Editing a nanobody against a DUF5655 domain protein

The target is a DUF5655 domain-containing protein from unclassified Chloroflexota: MSVGLFNDKTNPPSEAQVLEAVGPKVHLWKQLLQVLRSQYRVIEDFKYLYGKRYGWALRFRVKSQLLVSLFPTQGGFVAQVNLGPEDIEQALALNPSDNIQKAIERANPYPEGRWLFISIETEEDLRDVQRLVEMRARSKRLV

The starting nanobody, numbered sequentially: EVQLVESGGGVVQPGGSLRLSCVASRISFDDYAMAWYRQTPGNQRDWLATIIGFGETDYADSVKGRFTVSRDNAKNTVYLQMNSLRPEDTALYYCRDEVDEYWGQGTLVTVSS

Backbone model:
Amino acid sequence: MSVGLFNDKTNPPSEAQVLEAVGPKVHLWKQLLQVLRSQYRVIEDFKYLYGKRYGWALRFRVKSQLLVSLFPTQGGFVAQVNLGPEDIEQALALNPSDNIQKAIERANPYPEGRWLFISIETEEDLRDVQRLVEMRARSKRLV
Amino acid sequence: EVQLVESGGGVVQPGGSLRLSCVASRISFDDYAMAWYRQTPGNQRDWLATIIGFGETDYADSVKGRFTVSRDNAKNTVYLQMNSLRPEDTALYYCRDEVDEYWGQGTLVTVSS
């Protein structure tokens, strides 16, 4: 299984296909895009990331570094937020939603941190992901 | 802009070993996929190995067990350890940023007696 719905490098989805895939979560998708675009100096592109187990995603970068990637799924989307080990500890201390806690627990722990893949299902998930993005932005000195 | 610089190529006898390095400028390796390719004259570049993030790897069957890809994300460096080298491994070796599709200029490996 792949993170995103669109996992064929040779067949990038159109914008219409992306929005159709996100479907009932499109309001959360648009809210997150608005926050990212308003709060950070982002450069966006739609890229095939890391191979077929991950797929096509909307990537947001600041100062040539990844801030967050959004993978359209069937009926929603997954946010990729990479955090260092100190930020992981801080994230857990904030008592995030159950969904966020499970994403952290499932991620492989490396000395450099974890790649978090979070299915944004609710407004609470969205707010938690926004906080995680801000942690990364501060730790990578993107703000 | 991204620059990829390979090094470590040279001349080695069959059965020998070499370690190639690829240093990338101006990107954070810990959120990218990097790969090694090689090219012989008159042929397309052949994929050899990929490394994703902090260490997930994949290899072409032709090099599995002999070649190992690794990375040091703090140094923005990807390595290719090549063991049990054979004359057919003689090629120009490239690293590639698999996400943004930048290529290095390559480093030459010659395996001959």

All structures and binding changes here come from computer prediction, not measurement.

Q: What does D30->F/D58->E/R96->H do? Binder D30 in CDR1 forms a salt bridge with target K140 and a backbone hydrogen bond to target W115. Binder D58 in CDR2 has no lasting contact, and R96 in CDR3 lies near the target's like-charged K9.

A: The variant is computed to be favorable and is kept. F30 retains the backbone bond and lies against target E112, G113, R114 and W115, while binder E58 and H96 make no stable contact. Added packing and less repulsion may both help.

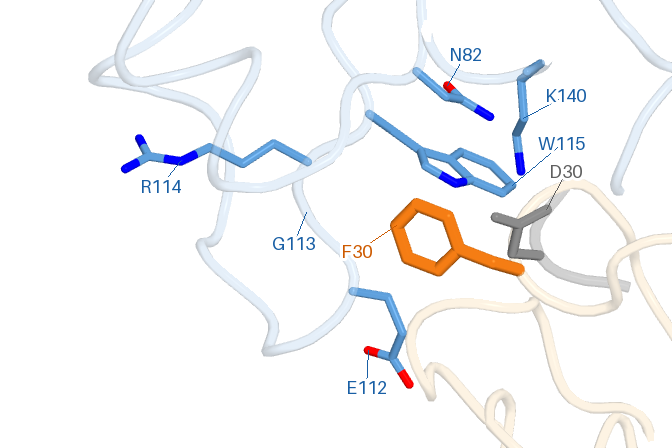
D30->F beside target W115 and K140, with the old side chain gray, the new one orange and target residues blue. Only one of the repeated predictions is pictured each time, with dashes for its possible hydrogen bonds; the discussion ignores those that don't recur across predictions.

Q: How does Y32->M/G53->F/F54->E fare? Binder Y32 in CDR1 grazes target Y50 and R59. In CDR2, G53 grazes target W115, and F54 rests on target Y110 and W115.

A: It is computed to be unfavorable and is dropped. F53 reaches target Y110, E112 and W115, and E54 hydrogen-bonds to target N108. However, the pose shifts and binder D31 loses target Y50 and L66. The contacts single out no cause.

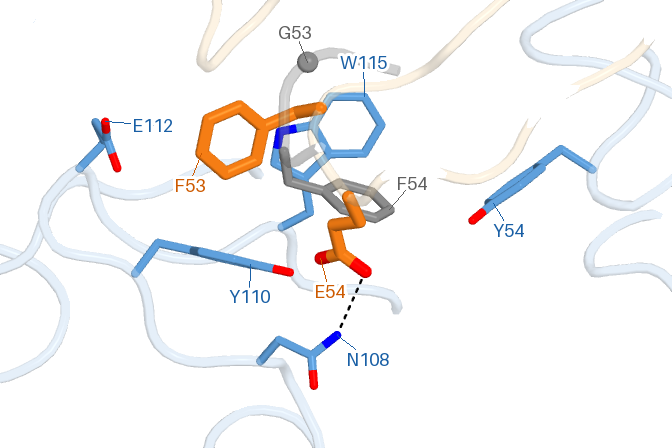
F54->E and G53->F near target N108, Y110 and W115.

Q: What about G53->F/D100->E? Binder G53 only brushes target W115, while D100 in CDR3 pairs with target R59 and R61 but sits near the acidic D45.

A: This pair is computed to be favorable and carries forward. In a shifted pose, F53 meets target Y110 and E112, E100 rests on target S64, and binder D31 gains a salt bridge to target K140. The new arrangement may outweigh the lost arginine pairings.

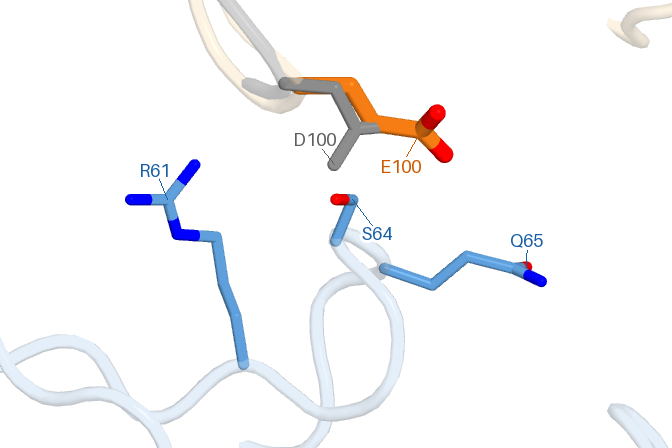
D100->E near target R61, S64 and Q65, with the old binder overlaid on the new pose.

Q: What follows from F30->I/E100->M? Binder F30 now spans target N82 and E112 through W115, and E100 touches target S64.

A: The variant is computed to be about neutral, so the best design so far stands. I30 holds target G113 through W115, and M100 touches target S64 and Q65. Losses at position 30 may be offset elsewhere.

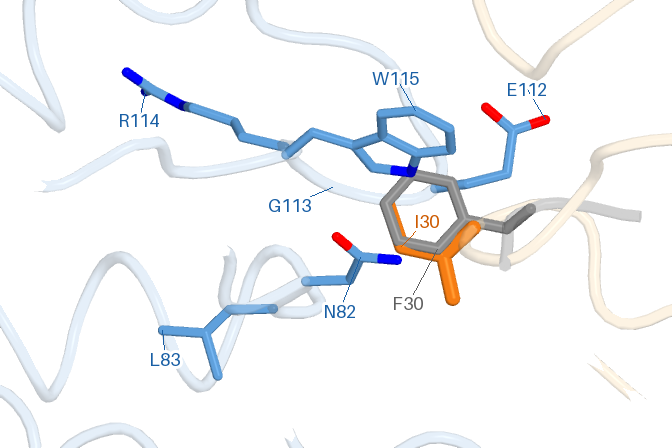
F30->I beside target N82 and E112 through W115.

Q: And D31->E/Y32->M, both in CDR1? Binder D31 hydrogen-bonds to target N82 and pairs with target R136 and K140, while Y32 skims target W115.

A: These edits are computed to be favorable, and both stay. E31 preserves those bonds and also packs against target N82, while M32 has no persistent contact. Either edit could be responsible.

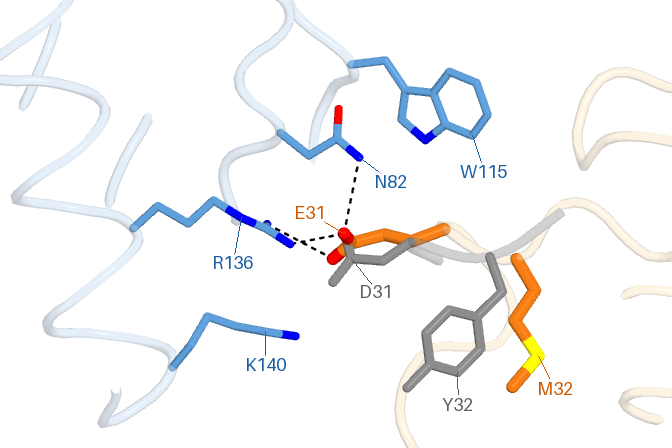
D31->E and Y32->M with target N82, R136 and K140.

Q: What happens with E31->D/F54->E? Binder E31 engages target N82, R136 and K140, and F54 lies on target Y110 and W115.

A: The result is computed to be favorable and becomes the best design so far. D31 keeps the polar bonds. E54 still contacts both rings and adds a hydrogen bond to target N108, a plausible benefit. This design differs from the rejected Y32->M/G53->F/F54->E variant only by D100->E, so that edit helps in this setting.

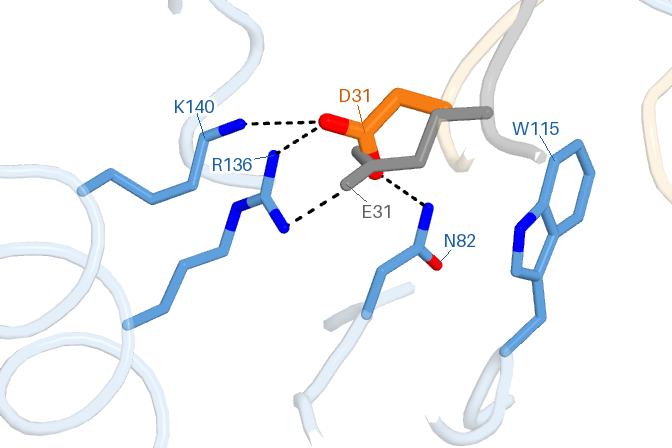
E31->D with target N82, R136 and K140.

Q: How does F30->I/E56->D/E100->K compare? Binder F30 covers target N82 and E112 through W115. E56 in CDR2 pairs with target R53 and leans on target Y54, and E100 touches target Q65.

A: It is computed to be unfavorable and is set aside. I30 loses target N82 and E112, D56 keeps the salt bridge, and K100 only skirts target R61, S64 and Q65. Lysine near an arginine may hurt, as may the loss of binder E58's hold on target Y48.

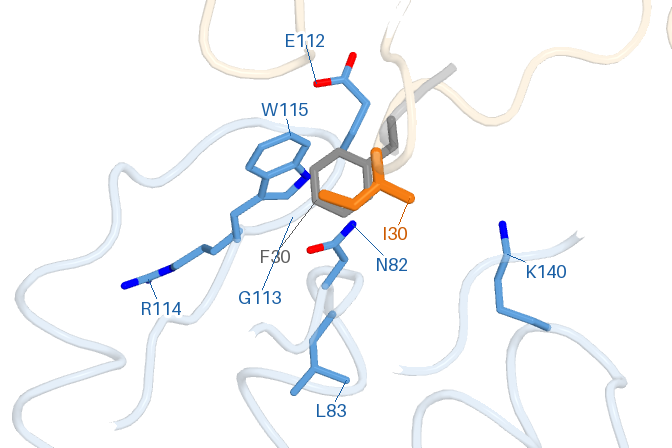
F30->I near target N82, E112 and W115.

Q: What does D31->E/F53->W/E54->N bring? Binder D31 bonds to target N82, R136 and K140. F53 contacts target Y110, E112 and W115, and E54 reaches target N108 and both rings.

A: The combination is computed to be strongly unfavorable. E31 keeps its salt bridges but loses target N82, W53 loses target E112, and N54 hardly reaches the target. Since E31 was accommodated earlier, the CDR2 edits are the likelier cause.

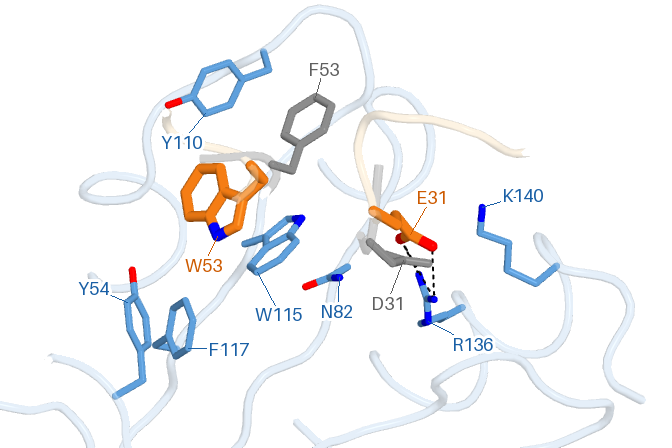
F53->W and D31->E among target N82, Y110, W115 and R136.

Q: What about F30->L/D31->S? Binder F30 sits on the target stretch ending at W115, and D31 pairs with target R136 and K140.

A: This is computed to be highly unfavorable. The pose moves, and neither new residue holds a contact. Removing the ring and the charge together probably unseats CDR1.

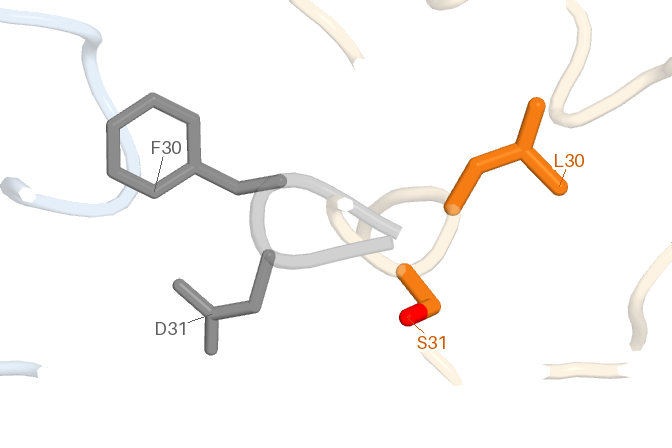
F30->L and D31->S, with the old binder overlaid on the new pose and no target residue near enough to draw.

Q: How does F30->P/D31->T/F53->L turn out? Binder F30 and F53 both touch target E112 and W115, while D31 bonds to target N82, R136 and K140.

A: It too is computed to be strongly unfavorable. The binder shifts, leaving P30 on target E112, L53 on target W115 and T31 without a partner. Lost aromatic surface and salt bridges are likely reasons, and proline also cannot donate a backbone hydrogen bond.

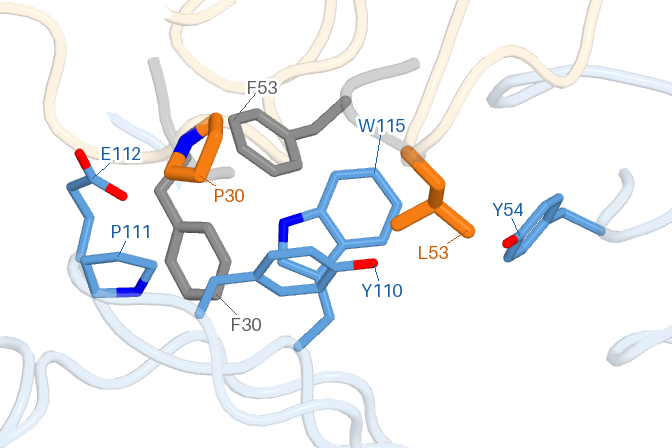
F30->P and F53->L near target Y110, E112 and W115, with the old binder overlaid on the new pose.

Q: What comes of T50->S/E100->N? Binder T50 in CDR2 brushes target L49, and E100 rests on target Q65.

A: The pair is computed to be very unfavorable. S50 loses contact, though N100 gains hydrogen bonds to target S64 and L66. Binder S28, E54 and E58 lose contacts elsewhere, but the reason is unclear.

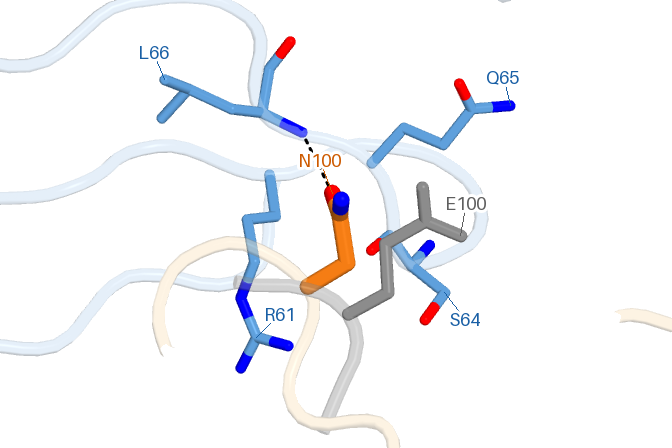
E100->N beside target S64, Q65 and L66.

Q: And E98->I/E101->K in CDR3? Binder E98 hydrogen-bonds through its backbone to target R59. E101 pairs with target K47, R59 and R61, close to the acidic D45.

A: The variant is computed to be sharply unfavorable. I98 keeps the backbone bond. K101 pairs with target D45 but faces the basic cluster, so repulsion probably dominates.

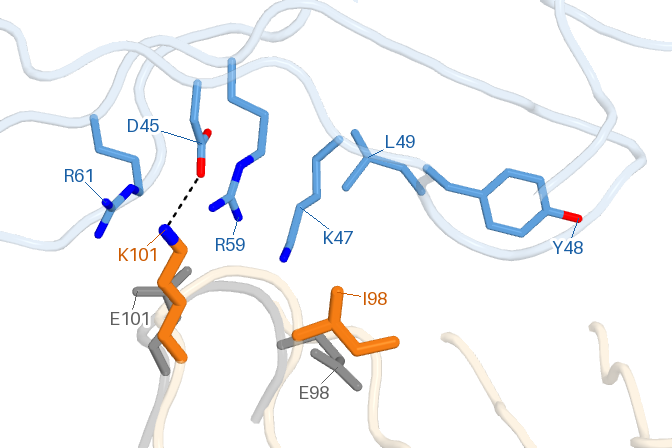
E101->K and E98->I near target D45, K47, R59 and R61.

Q: What does D31->E/A33->G/E56->Y do? Binder D31 pairs with target R136 and K140, A33 in CDR1 sits against target Y50, and E56 pairs with target R53.

A: It is computed to be heavily unfavorable. E31 loses target K140, G33 scarcely meets target Y50, and Y56 lies on target R53 and Y54 with no salt bridge. Any of these losses could contribute.

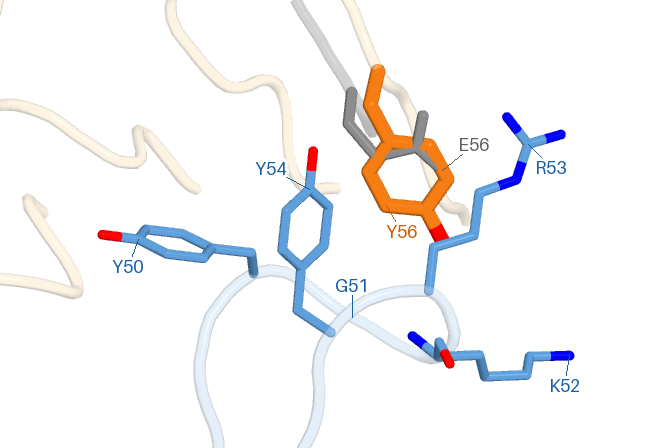
E56->Y beside target R53 and Y54.

Q: How does F30->S/A33->F/E58->F fare? Binder F30 lies against target W115 and its neighbors, and A33 against target Y50. E58 hydrogen-bonds to target Y48 and the backbone of target K52.

A: This set is computed to be strongly unfavorable, and the binder cannot be placed reliably. Lost packing, crowding and lost hydrogen bonds are all possible, but no contacts can be read.

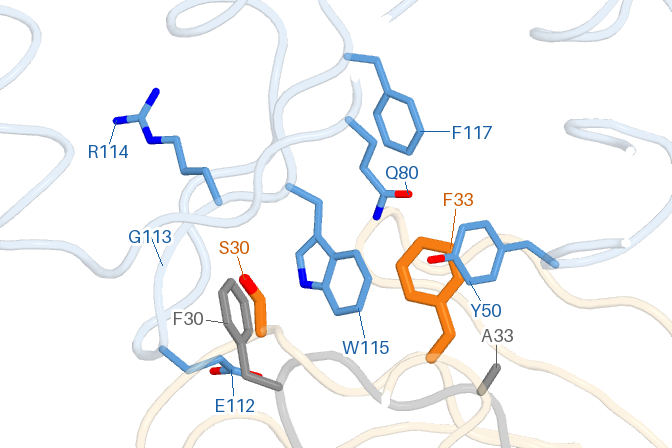
F30->S and A33->F with target Y50 and W115.

Q: What about F53->M/E54->N? Both binder residues contact target Y110 and W115, with F53 also on target E112 and E54 bonded to target N108.

A: These edits are computed to be very unfavorable. M53 keeps the rings but loses target E112, and N54 only grazes the surface. Both variants containing N54 do poorly, suggesting it is too short, though each also changes position 53.

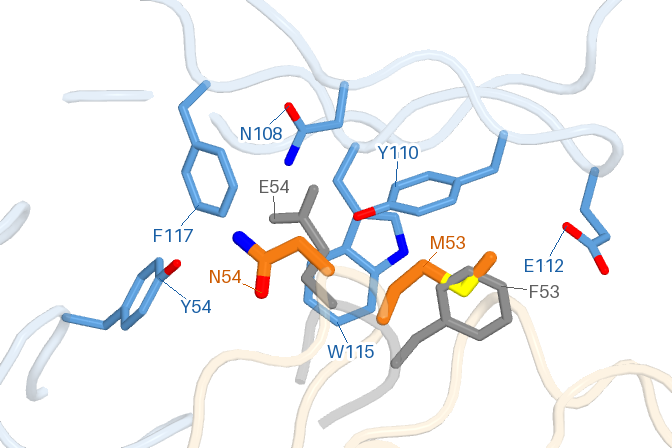
E54->N and F53->M near target N108, Y110 and W115.

The best design overall carries D30->F/Y32->M/G53->F/F54->E/D58->E/R96->H/D100->E. It is computed to be far more favorable than the start, with a confidently predicted interface.

Its sequence is: EVQLVESGGGVVQPGGSLRLSCVASRISFFDMAMAWYRQTPGNQRDWLATIIFEGETEYADSVKGRFTVSRDNAKNTVYLQMNSLRPEDTALYYCHDEVEEYWGQGTLVTVSS

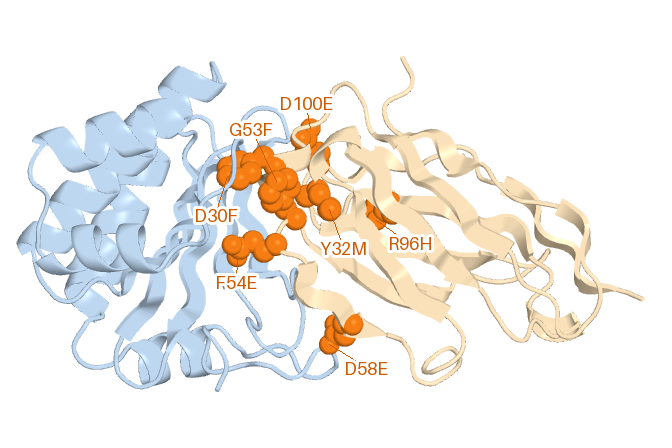
The final complex, with the target pale blue, the binder pale orange and the changed side chains as orange spheres.

The predictions favor phenylalanines at binder positions 30 and 53, covering the target surface from Y110 to W115, although isoleucine at 30 is tolerated in one setting. They favor acidic binder residues facing the target's basic patches: D31 toward R136 and K140, E56 toward R53, and E101 toward K47, R59 and R61. Glutamates also suit binder positions 54 and 58, where they hydrogen-bond to target N108 and Y48. Binder A33 supplies a small contact with target Y50, and glutamate is preferred to aspartate at binder position 100.

The predictions disfavor variants that remove both the ring at binder position 30 and the acid at 31, put asparagine at 54, or place lysine at 100 or 101. Because these edits come in groups, most single-position preferences remain inferences.